Biochemist: The target is a DUF2442 domain-containing protein from the Terrabacteria group.

Target sequence: MLNFPNVKHVSPLPEQRIEIQYENGETKIFDVSPYIKGSWYGQLANPDIFATVHPAGDTVMWRDGQDIAPHELYELSTPA

Starting minibinder: SEEERRRLRAVAEEIYAEARERIEEGGDLAAIFREAARLAKERGSDYYFPSYFLRRVANELDLSDAQEDILVDAKREWKEENR

Structural biologist: Every structure and outcome here comes from computer prediction, and none is an experimental measurement.

Biochemist: The binder's Ser51, in helix 3, hydrogen-bonds to the target's Asp67 and sits against its Ala69. What does S51W do?

Structural biologist: It gives a predicted loss. The mutant cannot be placed reliably on the target, perhaps because tryptophan is too bulky here and lacks serine's hydroxyl.

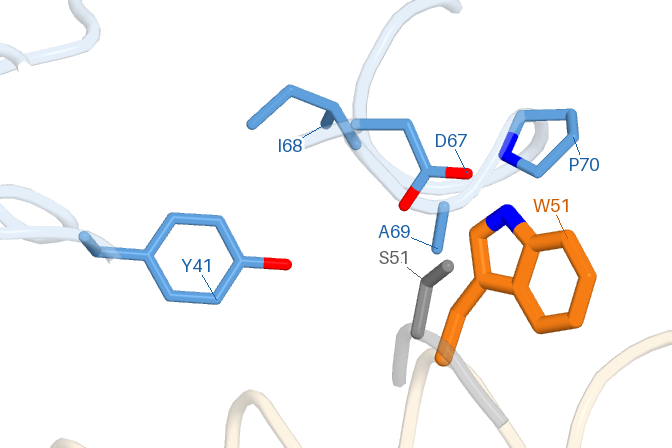
S51W near the target's Asp67 and Ala69, with the old side chain gray, the new one orange and target residues blue. Dashes in these pictures mark polar contacts in a single prediction; the text follows the consensus of the predictions, so the two can differ.

Biochemist: What about S51M, R55H and N59E together? In the same helix, Arg55 lies against the target's Tyr35 and forms a salt bridge with Glu72, while Asn59 hydrogen-bonds with Pro34 and Lys37.

Structural biologist: That mutant is a poorer predicted binder, with no dependable binding mode. Several polar contacts are at stake, so no single change can be blamed.

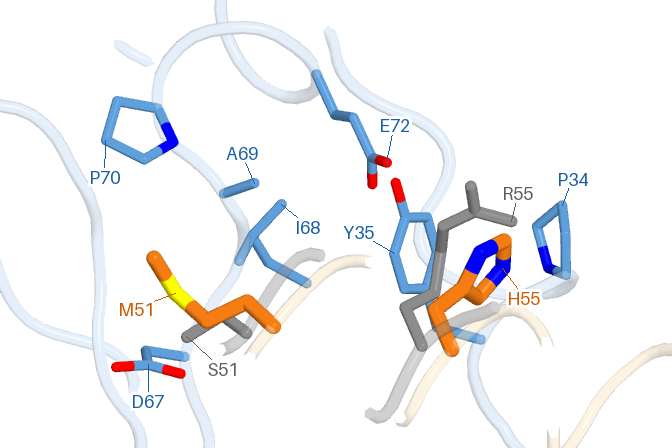
S51M and R55H with the target's Tyr35, Asp67, Ala69 and Glu72.

Biochemist: The binder's Tyr52, also in helix 3, rests on the target's His71. How does Y52E fare?

Structural biologist: A predicted loss, and its placement is uncertain. Giving up the aromatic ring probably removes useful packing, so the starting design remains the parent.

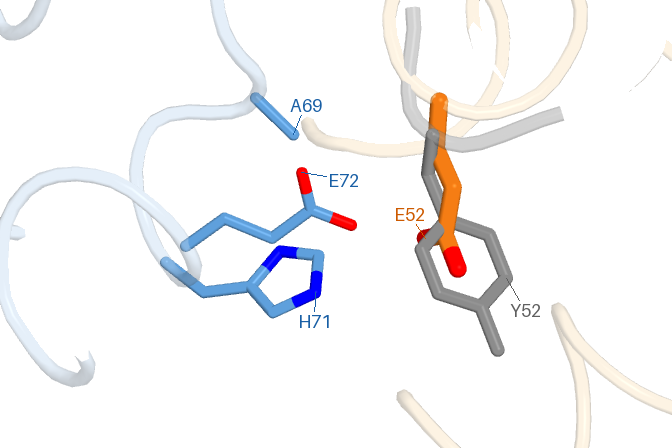
Y52E beside the target's Ala69, His71 and Glu72.

Biochemist: Further along helix 3, Ala58 only grazes the target's Lys37. And A58F?

Structural biologist: This is a better predicted binder and becomes the parent. Phe58 nestles against the target's Trp40 and Tyr41, plausibly covering aromatic surface that alanine cannot reach. Elsewhere, the binder's Tyr47 meets the target's Leu2, and its Arg5 loses a salt bridge to Glu75.

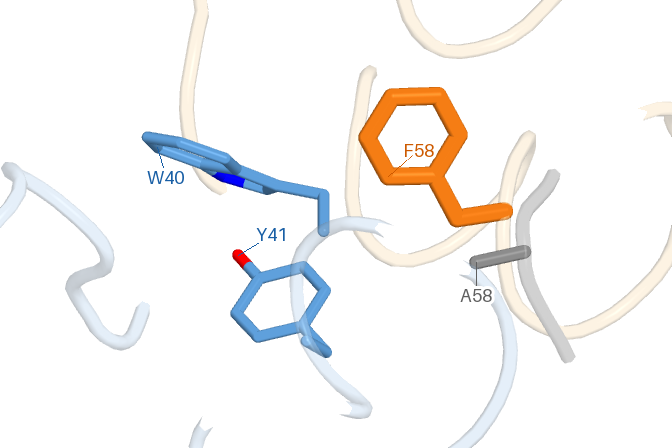
A58F with the target's Trp40 and Tyr41.

Biochemist: That Arg5, in helix 1, now leans on the target's Leu2 and Phe4. What happens with R5S?

Structural biologist: A predicted gain, so it carries forward alongside A58F. Ser5 makes no lasting contact with the target, and the contacts leave the improvement unexplained.

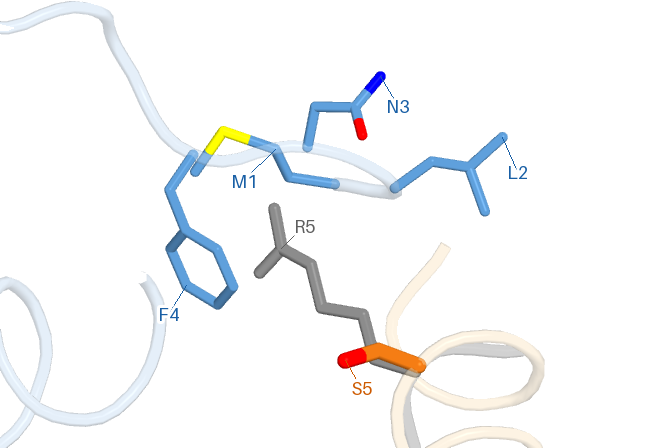
R5S near the target's Met1, Leu2, Asn3 and Phe4.

Biochemist: Tyr48, in a binder loop, touches the target's His71. What comes of Y48R?

Structural biologist: The predicted loss is large. Yet Arg48 forms salt bridges with the target's Asp58 and Asp67, hydrogen-bonds to the Ala56 backbone and touches Pro70. Meanwhile the binder's Lys75 pairs with Asp67, its Tyr52 leaves Glu72, and its Asp65 leaves Ser39. Charge pairs must compete with water, and these may not repay the lost aromatic packing.

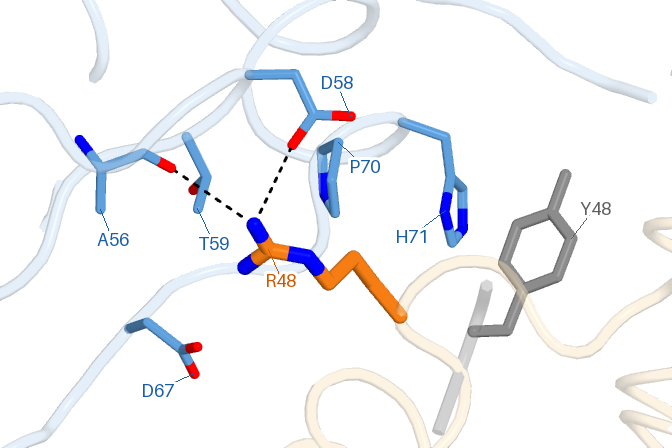
Y48R among the target's Ala56, Asp58, Asp67, Pro70 and His71.

Biochemist: In the present parent, Tyr52 spans the target's Ala69, His71 and Glu72. How about Y52L?

Structural biologist: It is a much poorer predicted binder, without a trustworthy fit. Since both glutamate and leucine fall short, the site seems to need tyrosine's broad ring, with hydrophobicity alone not enough.

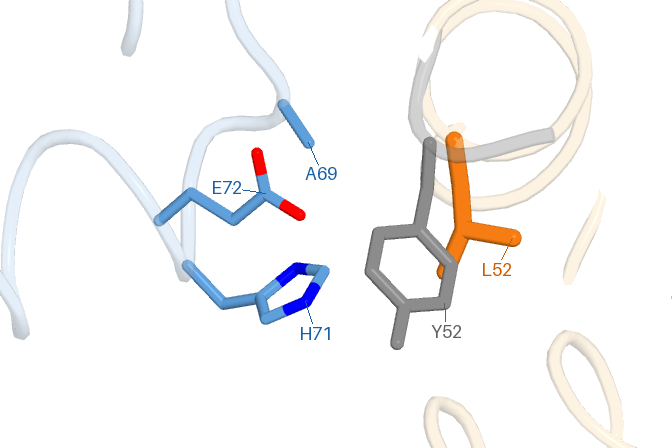
Y52L beside the target's Ala69, His71 and Glu72.

Biochemist: The binder's Arg55 still contacts the target's Tyr35 and pairs with Glu72. What does R55S do on its own?

Structural biologist: It brings a large predicted loss and leaves the docking uncertain. Serine has neither the reach nor the charge, which likely costs both the packing and the salt bridge.

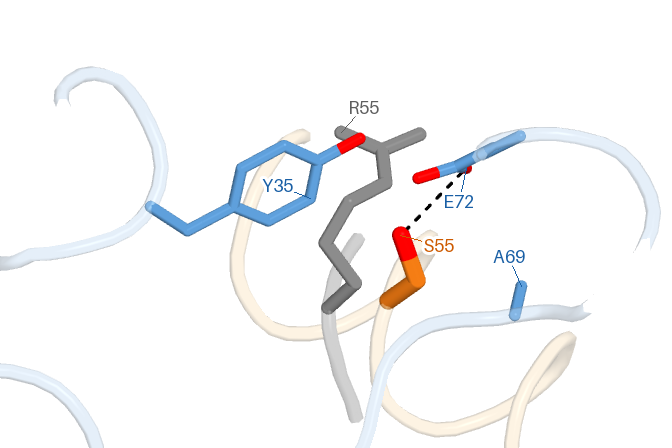
R55S with the target's Tyr35, Ala69 and Glu72.

Biochemist: In helix 1, Arg9 lies along the target's His71 and forms a salt bridge with Glu75. And R9S?

Structural biologist: Much poorer as a predicted binder. Ser9 keeps no stable contact with the target. Unlike Arg5, this arginine appears to be an anchor, so the same substitution has opposite effects about a helical turn apart.

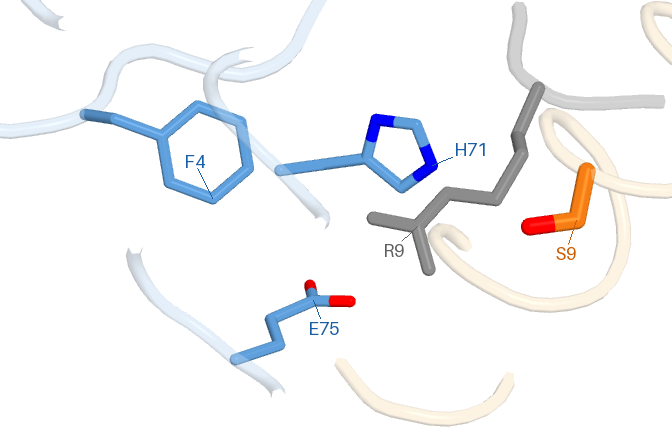
R9S near the target's Phe4, His71 and Glu75.

Biochemist: The binder's Val72, in helix 4, presses against the target's Trp40. What is the effect of V72T?

Structural biologist: A large predicted loss, with no well-defined complex. Threonine is nearly valine's shape, so the likely trouble is a hydroxyl replacing a methyl in a nonpolar contact.

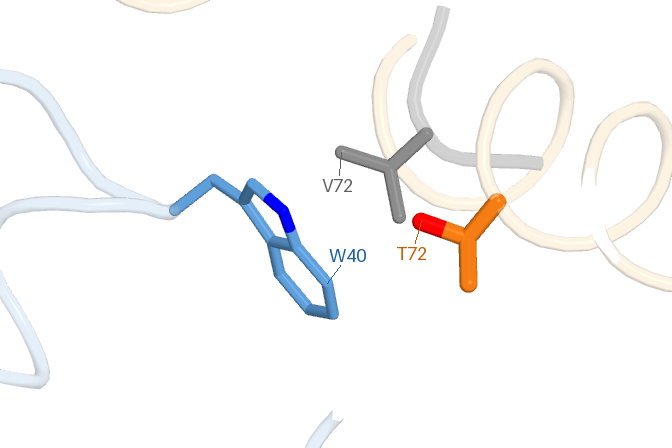
V72T next to the target's Trp40.

Biochemist: Back at the binder's Ser51, which contacts the target's Asp67 and Ala69, how does S51N do?

Structural biologist: The mutant is a far poorer predicted binder, and where it sits is unclear. Asparagine can donate hydrogen bonds but is larger. Taken with tryptophan, that suggests a tight space suited to a small hydroxyl side chain.

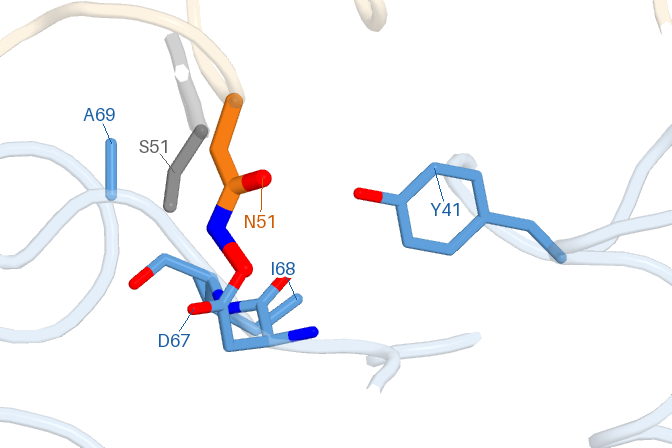
S51N with the target's Tyr41, Asp67, Ile68 and Ala69.

Biochemist: Glu68 in helix 4 hydrogen-bonds to the target's Ser39 side chain and the backbone of Ser39 and Trp40. What about E68L?

Structural biologist: The result is a large predicted loss, with no reliable arrangement. A carboxylate can cap exposed backbone amides at the start of a helix, which is probably its job here. Leucine cannot accept those bonds.

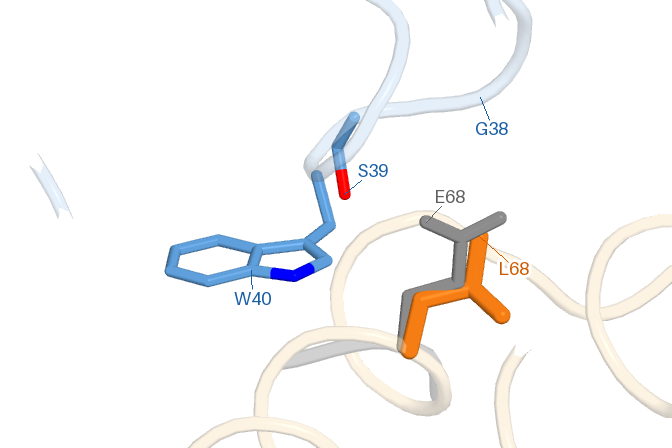
E68L laid onto the parent's pose, with the target's Gly38, Ser39 and Trp40.

Biochemist: What does V72I do where the binder's valine meets the target's Trp40?

Structural biologist: It makes a poorer predicted binder. Ile72 still touches Trp40, so the contacts offer no clear cause, though the extra carbon may crowd the fit.

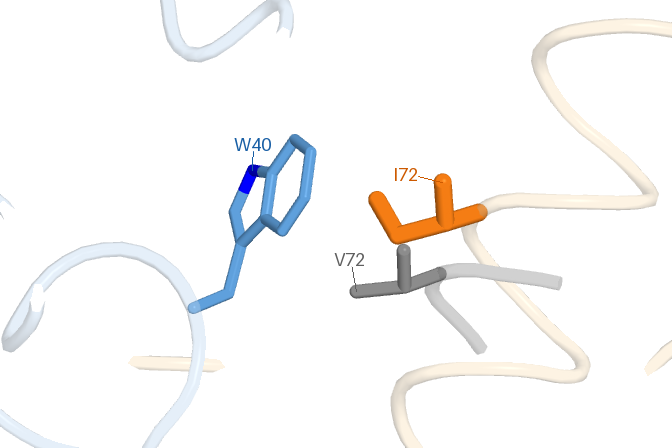
V72I next to the target's Trp40.

Biochemist: The binder's Phe58 sits against the target's Trp40 and Tyr41. And F58Y?

Structural biologist: That is a large predicted loss, and the binding mode becomes doubtful. Only a hydroxyl is added, so the ring's tip may lack room or a polar partner.

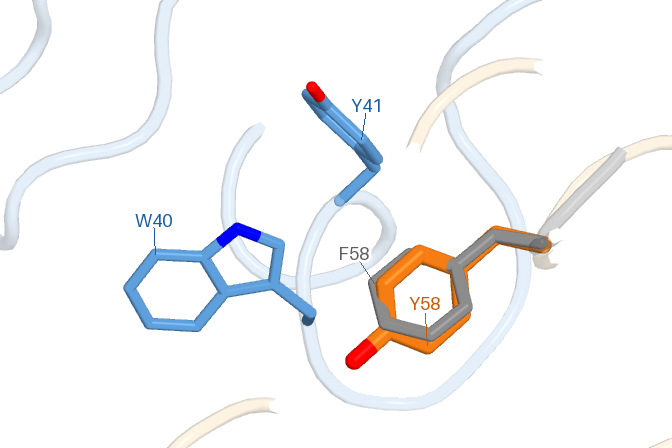
F58Y laid onto the parent's pose, with the target's Trp40 and Tyr41.

Biochemist: How does V72L compare with the parent's valine against the target's Trp40?

Structural biologist: It shows a predicted loss. Leu72 keeps the Trp40 contact, but the binder's Asp65 comes away from the target's Ser39. Threonine, isoleucine and leucine together suggest that this position needs to be both nonpolar and compact.

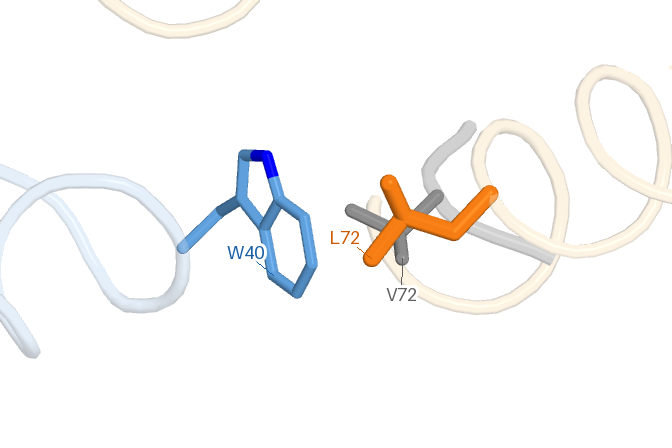
V72L next to the target's Trp40.

Biochemist: Lys75 in helix 4 hydrogen-bonds to the backbone of the target's Gly65 in this parent. What happens with K75L?

Structural biologist: We get a better predicted binder, and it is the new parent. Leu75 just brushes the target's Trp40, while the binder's Leu8 gains contact with Leu2. The hydrogen bond seems dispensable, and an uncharged side chain may sit more comfortably near the tryptophan.

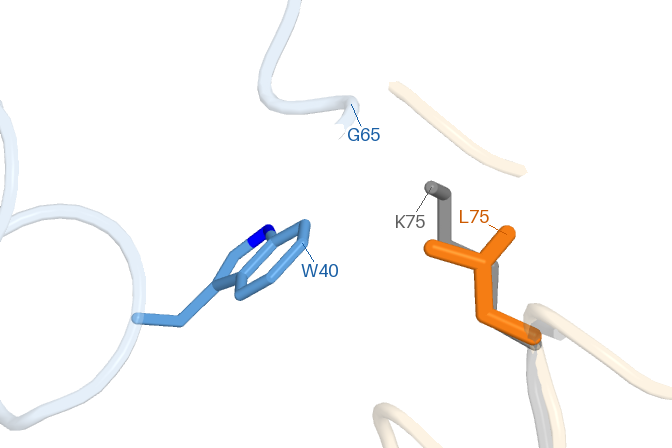
K75L with the target's Trp40 and Gly65.

Biochemist: Now K41R, N59L and D65E together. Lys41 in helix 2 has no persistent target contact. Asn59 hydrogen-bonds to the target's Tyr35 backbone and, through its own backbone, to Lys37. Asp65 in helix 4 touches the target's Ser39.

Structural biologist: Predicted binding is essentially unchanged, so the parent stays. Arg41 remains unengaged. Leu59 lies against the target's Tyr35 and Tyr41 and keeps the backbone bond to Lys37. Glu65 still touches Ser39, and the binder's Glu68 shifts its packing from Gly38 to Ser39. The changes could each be neutral, or could cancel out.

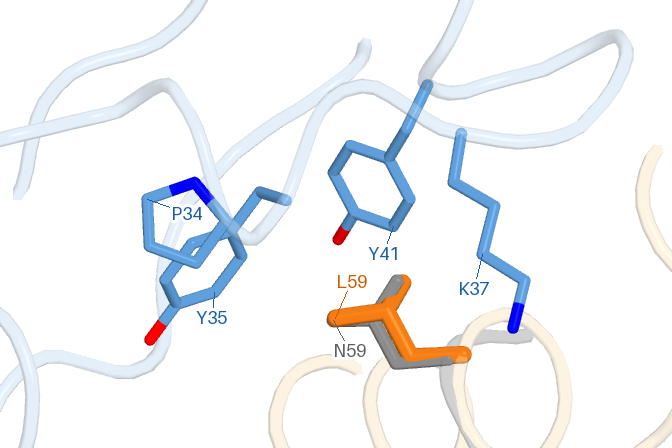
N59L among the target's Pro34, Tyr35, Lys37 and Tyr41.

Biochemist: The binder's Leu75 has only a glancing contact with the target's Trp40. What does L75R do?

Structural biologist: The predicted loss is large, although Arg75 restores the hydrogen bond to the target's Gly65 backbone and the binder's Arg55 gains packing against Glu72. Leucine outdoes both lysine and arginine, so a long, positive side chain may cost more here than that bond repays.

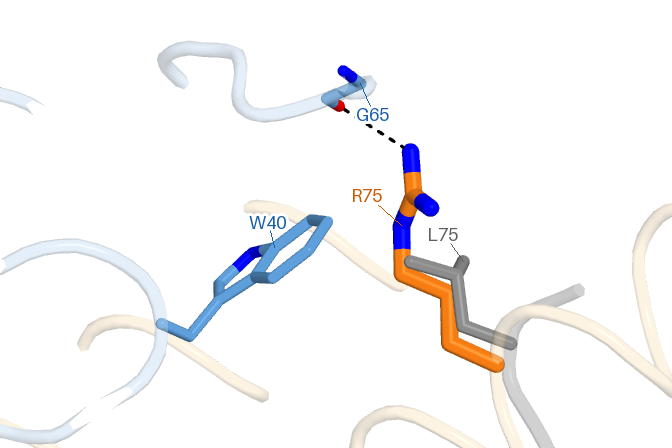
L75R with the target's Trp40 and Gly65.

Biochemist: What about E2K with N59L and D65E? Glu2 in helix 1 skims the target's Met1, while Asn59 bonds with its Tyr35 and Lys37, and Asp65 touches its Ser39.

Structural biologist: The combination gives a predicted gain, and all three changes are kept. Lys2 still only skims Met1. Leu59 again meets Tyr35 and Tyr41 while holding its backbone bond, and Glu65 stays on Ser39. The binder's Asp62 gains a salt bridge to the target's Lys37, and its Glu68 loses contact with Gly38. Compared with the earlier mutant carrying N59L and D65E, this one adds E2K and omits K41R, so no single change earns the credit.

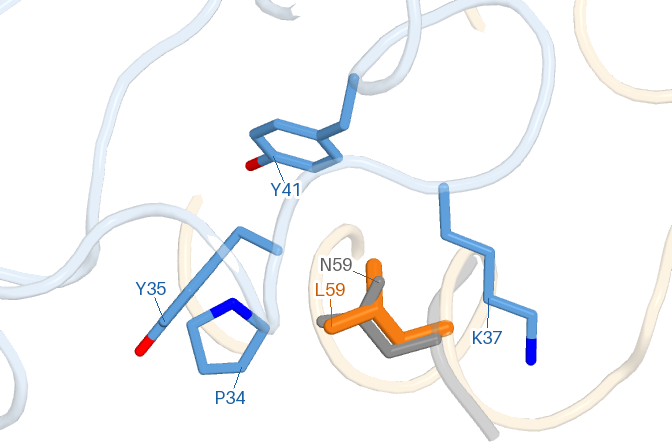
N59L with the target's Pro34, Tyr35, Lys37 and Tyr41.

Biochemist: Which design is best overall?

Structural biologist: That last mutant, carrying E2K, R5S, A58F, N59L, D65E and K75L. It is a far better predicted binder than the starting design, and its interface is modelled with confidence.

Final sequence: SKEESRRLRAVAEEIYAEARERIEEGGDLAAIFREAARLAKERGSDYYFPSYFLRRVFLELDLSEAQEDILVDALREWKEENR

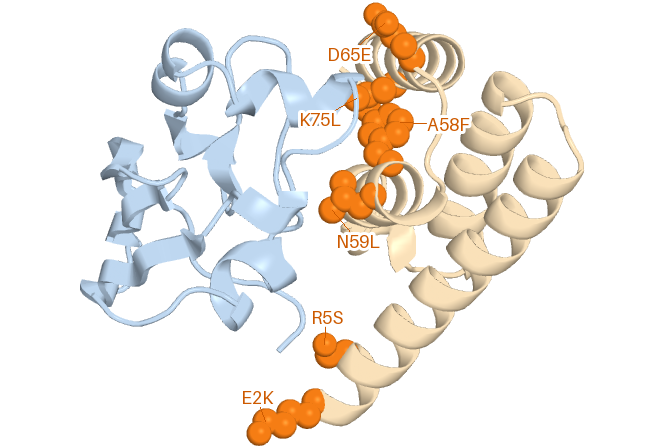
The whole final complex, with the target pale blue, the binder pale orange and the side chains that differ from the start as orange spheres.

Biochemist: So what does this target want from a binder?

Structural biologist: The predictions favor closely fitted nonpolar side chains around the target's Trp40 and Tyr41: phenylalanine at binder position 58, valine at 72 and leucine nearby at 75. Leucine at 59 fits this pattern, though it is never tested alone. Against the target's His71, they favor the tyrosines at binder positions 48 and 52.

They also favor keeping particular polar anchors: the binder's Arg9 and Arg55 for the target's Glu75 and Glu72, its small Ser51 for Asp67, and its Glu68 for the backbone of Ser39 and Trp40. Binder position 5, by contrast, does better with serine than arginine.

What they disfavor is extra bulk at binder positions 51 and 72, a hydroxyl at 58 or 72, a positive charge at 75, and trading away either tyrosine ring, even when new salt bridges appear in return.